Side-chain swaps in a nanobody against a Rieske domain-containing protein

The target is a Rieske domain-containing protein from Gammaproteobacteria.

Target sequence: MAFHGLIRLDQLYDGYRGVFRIGREEILLLQQEGRVYLLDNRCPHQGFPLDRGTLRGERLICPRHGFAFHIERGDCFQASSCSLRIWSVAYQGSVIGVEF

Starting nanobody, numbered sequentially along the chain: EVQLQESGGGLVQAGGSLRLSCAASGRISSLIMMGWFRQAPGKEREFVAEILLRFGIPYYADSVKGRFTISRDNAKNTVYLQMNSLKPEDTAVYYCAALEPGSSDYTYWGQGTQVTVSS

All structures and outcomes here come from computation, and none has been measured experimentally.

The first candidate swaps the binder's Tyr59 to Trp in CDR2, and computed binding goes up, making it the baseline. The starting nanobody cannot be placed reliably on the target, whereas Trp59 rests against target Arg59 and Phe77. Its broad indole ring plausibly suits both a flat guanidinium group and an aromatic neighbor.

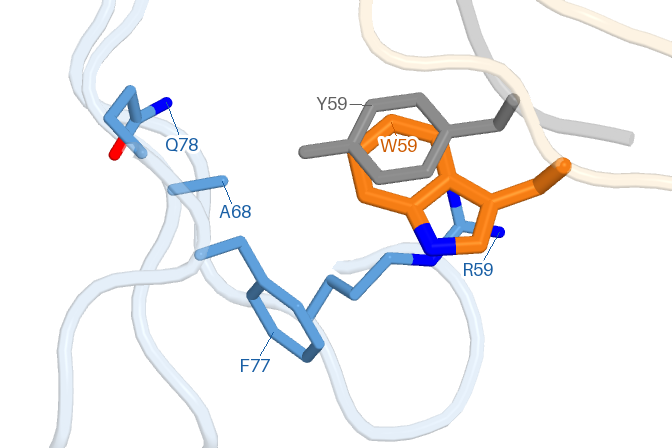
Tyr59 to Trp, with the old side chain gray, the new one orange, and target Arg59, Ala68, Phe77 and Gln78 blue. Dashes in these pictures mark polar contacts in a single prediction; only those that persist from model to model count as bonds in the text.

Swapping Ser104 to Asp and Tyr106 to Phe in the binder's CDR3 outperforms the baseline in silico, and both swaps are kept. Ser104 only grazes the target. Asp104 forms a salt bridge with target Arg17, lies against target Leu55, and hydrogen-bonds through the backbone to target Leu55 and Arg56. Either ring at binder position 106 leans on target Arg56, so Asp104 is the likelier contributor, though this pair cannot establish that.

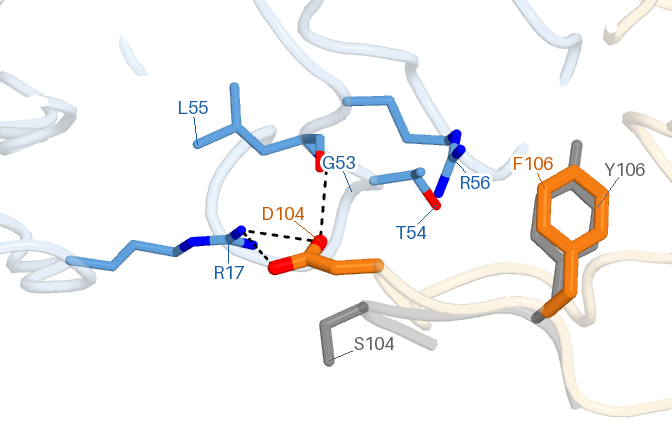
Ser104 to Asp and Tyr106 to Phe, beside target Arg17, Leu55 and Arg56.

The next candidate combines Leu52 to Lys and Phe55 to Tyr in CDR2 with Pro101 to Met and Gly102 to Ser in CDR3. Computed binding drops sharply, so the baseline stays. There, binder Leu52 and Phe55 cover target Gly66, and binder Pro101 meets target Pro63. The candidate has no dependable placement. Burying a charged lysine may be costly, but any of the swaps could be responsible.

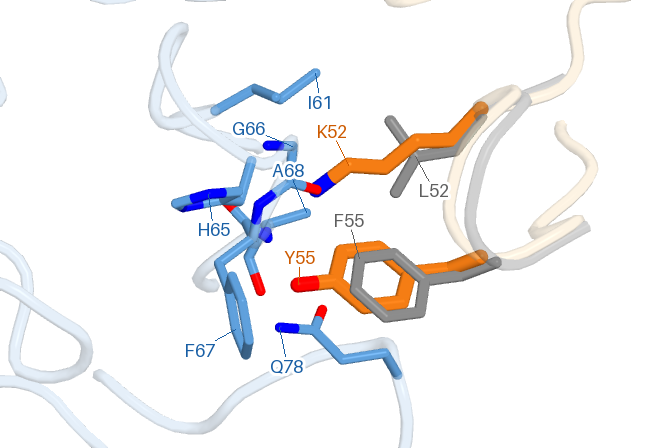
Phe55 to Tyr and Leu52 to Lys, overlaid on the baseline pose near target Gly66, Phe67 and Gln78.

With Ser103 to Gly and Phe106 to Val in CDR3, the binder underperforms badly in silico. Gly103 preserves the backbone hydrogen bond to target Thr54, but Val106 scarcely reaches target Arg56, where the ring lay. Binder Glu50, Ile57 and Leu99 also lose packing. A shorter side chain and a floppier loop may both contribute, and neither swap is kept.

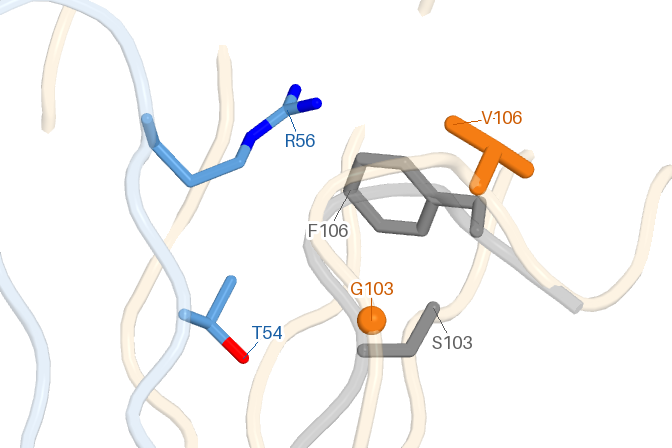
Ser103 to Gly and Phe106 to Val, with target Thr54 and Arg56.

Swaps across all three binder loops, Ile32 to Phe, Glu50 to Lys, Asp104 to Tyr and Phe106 to Ser, send computed binding far down and are discarded. No trustworthy pose emerges. In the baseline, binder Glu50 pairs with target Arg56 and Arg59, and binder Asp104 with target Arg17. Removing both acids and adding a lysine probably spoils that charge match.

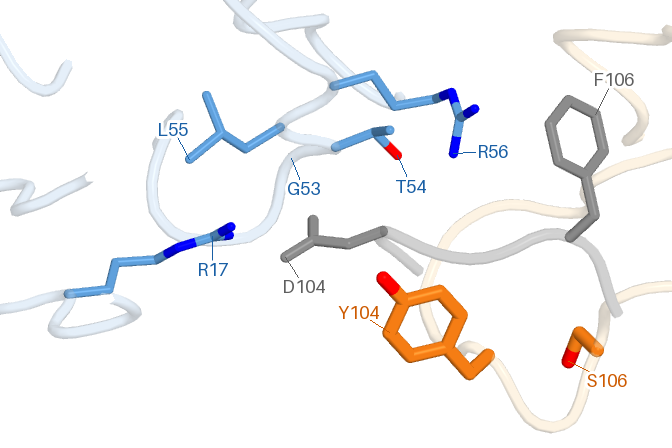
Asp104 to Tyr and Phe106 to Ser, superimposed on the baseline pose by target Arg17, Leu55 and Arg56.

A candidate carrying Glu50 to Trp and Leu52 to Arg in CDR2 also underperforms heavily in silico, leaving the baseline in place. Its position on the target is uncertain. It gives up the acid that bridges target Arg56 and Arg59, and replaces the leucine on target Gly66 with a positive charge that those arginines may repel.

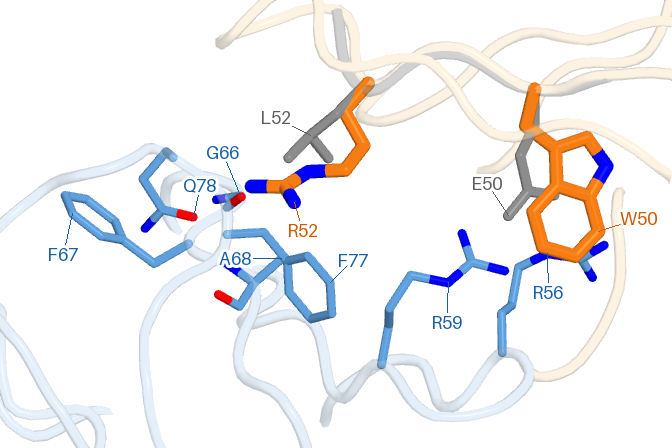
Leu52 to Arg and Glu50 to Trp, laid over the baseline pose near target Arg56, Arg59 and Gly66.

Next come Glu50 to Ile and Trp59 to Phe in CDR2, with Leu99 to Glu and Gly102 to Ser in CDR3. Computed binding falls steeply, with no reliable pose, and none is retained. The binder loses the leucine that touches target Thr54, shrinks the ring beside target Phe77, and again lacks Glu50. That recurrence suggests the acid matters, although it is never swapped alone.

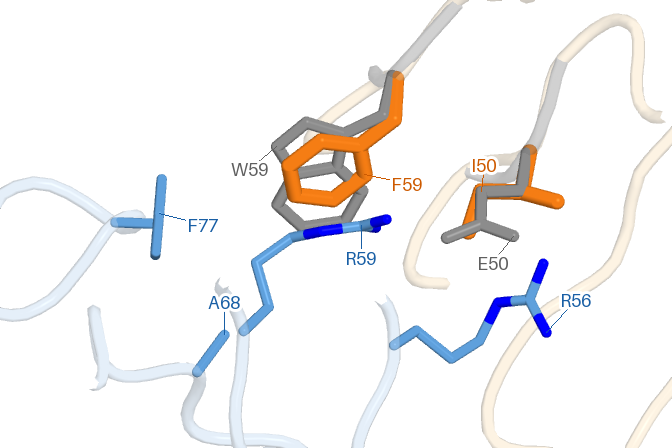
Trp59 to Phe and Glu50 to Ile, placed on the baseline pose with target Arg56, Arg59 and Phe77.

Changing Leu99 to Phe and Phe106 to Gln in CDR3 takes computed binding far below the baseline. The original side chains rest on target Thr54 and Arg56 respectively. A ring might crowd the first site while glutamine covers the second poorly, but without a credible pose the cause stays open.

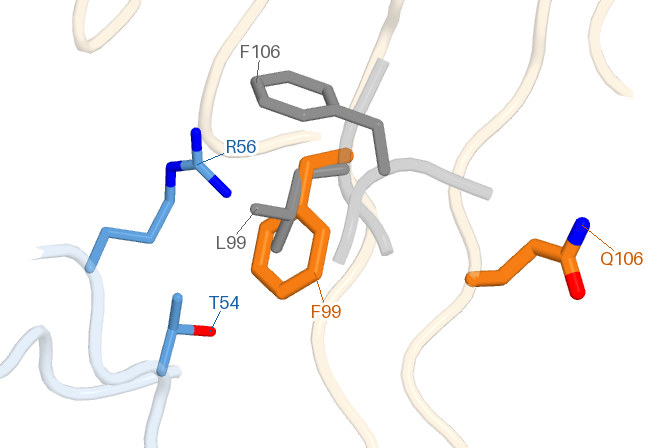
Leu99 to Phe and Phe106 to Gln, overlaid on the baseline pose beside target Thr54 and Arg56.

Returning binder Trp59 to Tyr while swapping Ser103 to Asn underperforms in silico, and the baseline holds. Tyr59 still meets target Arg59 but misses target Phe77, which binder Ile57 also releases. Asn103 keeps the backbone bond to target Thr54, so the smaller ring is the more apparent suspect.

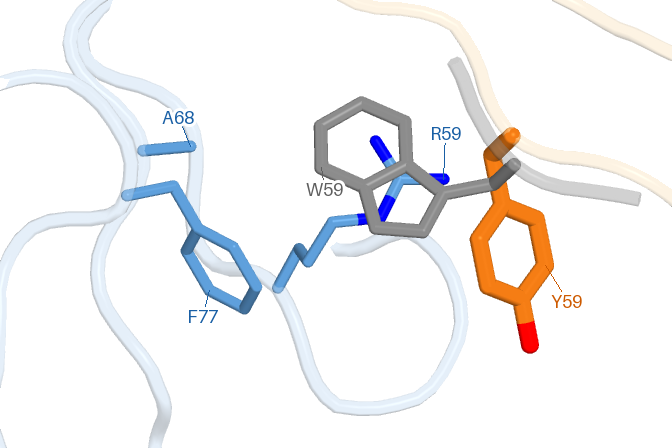
Trp59 to Tyr, with target Arg59, Ala68 and Phe77.

When CDR3 takes Ser103 to Met and Phe106 to Glu, computed binding goes down greatly and the pair is dropped. Met103 retains the backbone bond to target Thr54, and Glu106 even gains a salt bridge to target Arg56. However, that arginine loses its packing against the ring and binder Glu50. An added charge pair may be a poor substitute for aromatic cover here.

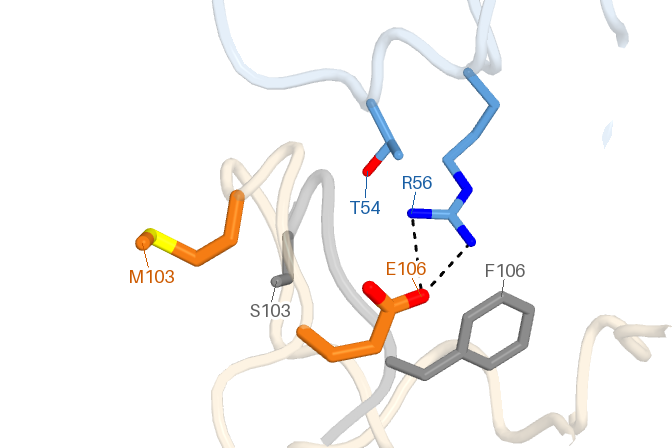
Ser103 to Met and Phe106 to Glu, beside target Thr54 and Arg56.

Another candidate joins Ile57 to Asn in CDR2 with Gly102 to Lys, Asp104 to Lys and Phe106 to Trp in CDR3. It underperforms the baseline by a wide margin in silico and finds no convincing placement. The isoleucine that lies on target Phe77 and Gln78 becomes polar, and the partner of target Arg17 reverses charge. Repulsion is a reasonable guess, though the swaps cannot be separated.

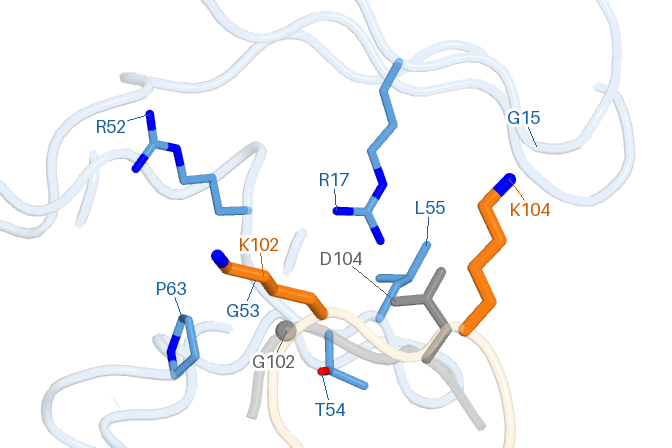
Asp104 to Lys and Gly102 to Lys, near target Arg17, Arg52, Thr54 and Leu55.

On its own, the binder swap Asp104 to Pro brings computed binding down, so Asp104 stays. Proline has neither a carboxylate nor a backbone NH, and merely brushes target Thr54. The links to target Arg17, Leu55 and Arg56 disappear, and a new salt bridge from binder Asp105 to target Arg56 apparently fails to compensate.

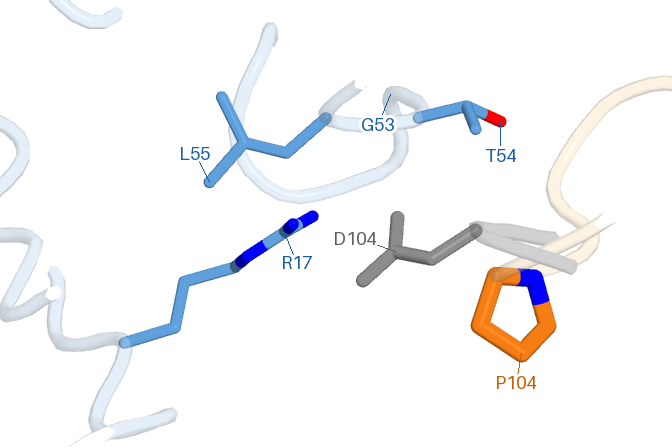
Asp104 to Pro, with target Arg17, Gly53, Thr54 and Leu55.

Reverting both Trp59 to Tyr and Phe106 to Tyr gives a binder that underperforms the baseline in silico. Tyr106 still lies on target Arg56, though binder Glu50 stops packing there, and Tyr59 again misses target Phe77. This candidate differs from the start only by Asp104 yet has a defined pose, suggesting that the acid helps seat the binder.

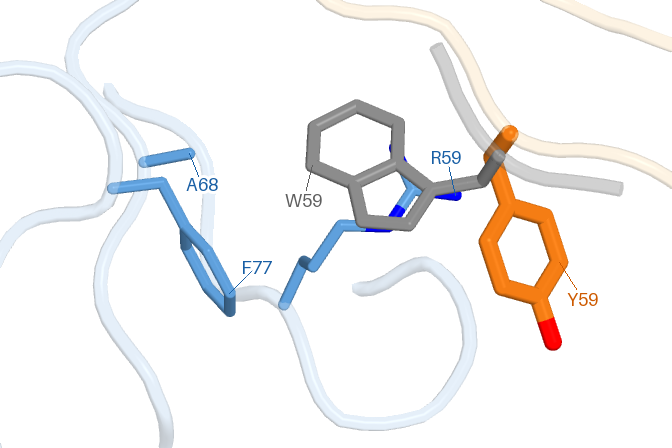
Trp59 to Tyr, alongside target Arg59, Ala68 and Phe77.

With Ile32 to Leu in CDR1 and Thr107 to Gln in CDR3, computed binding goes up, and this becomes the baseline. Ile32 only skims the surface, while Leu32 settles against target Thr54 and Ile61. Binder position 107 makes no lasting contact in either form, so leucine's different branching is the likelier explanation, although it is not tested alone.

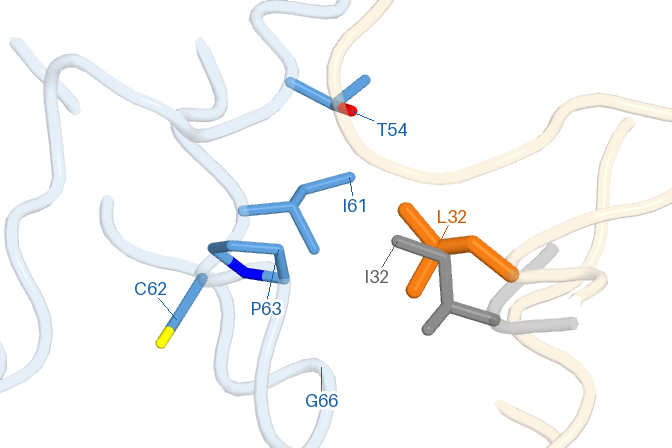
Ile32 to Leu, near target Thr54, Ile61 and Pro63.

A single CDR2 swap, Leu52 to Ser, drives computed binding far down and is not kept. In this baseline Leu52 touches target Ile61. Serine holds no steady contact, and binder Leu32 also slips off target Thr54. The two leucines may form a small hydrophobic cluster that a short polar side chain cannot support.

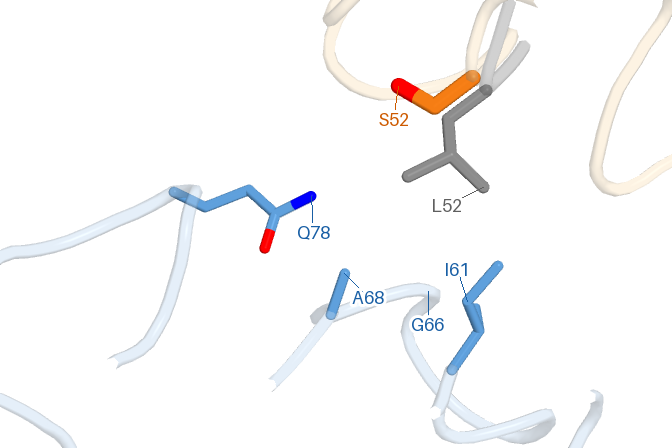
Leu52 to Ser, with target Ile61, Gly66, Ala68 and Gln78.

Combining Met33 to Leu in CDR1, Phe55 to Trp in CDR2, and Pro101 to Ala and Ser103 to Tyr in CDR3 outperforms the baseline in silico, and all are kept. Leu33 rests on target Arg56, which methionine hardly reached. Trp55 keeps the ring contacts with target Gly66, Phe67 and Gln78 and adds a hydrogen bond to the backbone of target His65. Ala101 and Tyr103 preserve their predecessors' contacts, while binder Gly102 gains a backbone bond to target Thr54. No single swap can take the credit.

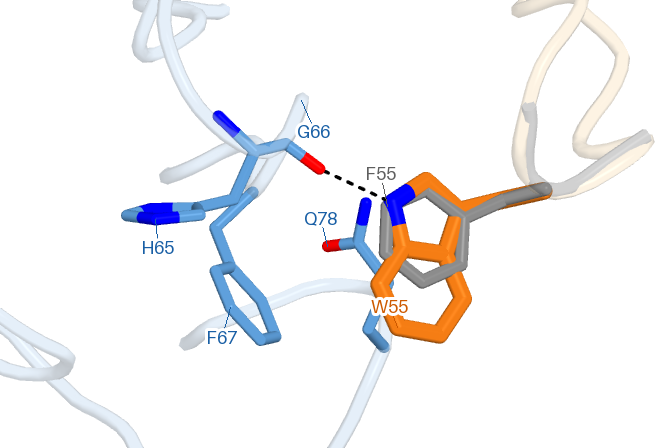
Phe55 to Trp, beside target His65, Gly66, Phe67 and Gln78.

This candidate is the best overall, with computed binding far above that of the start.

Final nanobody: EVQLQESGGGLVQAGGSLRLSCAASGRISSLLLMGWFRQAPGKEREFVAEILLRWGIPWYADSVKGRFTISRDNAKNTVYLQMNSLKPEDTAVYYCAALEAGYDDFQYWGQGTQVTVSS

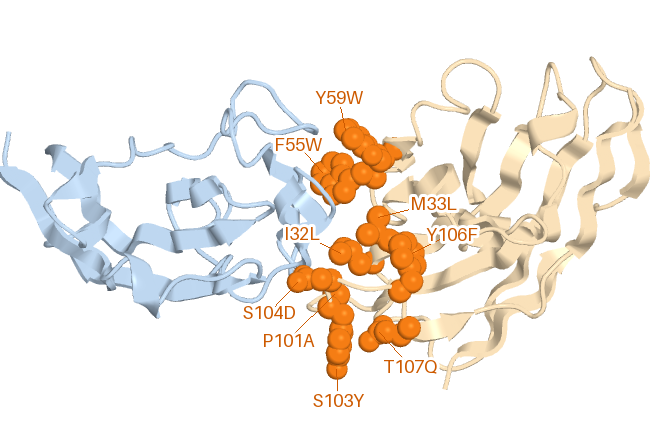
The final complex, with the target pale blue, the binder pale orange, and side chains that differ from the start as orange spheres.

The predictions favor a binder that meets this target's arginines with both acids and rings. Binder Asp104 pairs with target Arg17, and binder Glu50 with target Arg56 and Arg59, while binder Phe106 and Trp59 lie against those last two arginines. Binder positions 102 to 104 make backbone hydrogen bonds along the target strand from Thr54 to Arg56, and position 103 keeps its bond with every side chain tried.

They also favor nonpolar cover nearby: leucines at binder positions 32, 52 and 99 around target Thr54 and Ile61, binder Ile57 on target Phe77, and a large aromatic at binder position 55 over target Gly66 and Phe67. The clearest things to avoid are a small polar residue at binder position 52 and proline at 104. Combined swaps further argue against adding positive charge, removing Glu50, shrinking Trp59 or giving up the ring at binder position 106.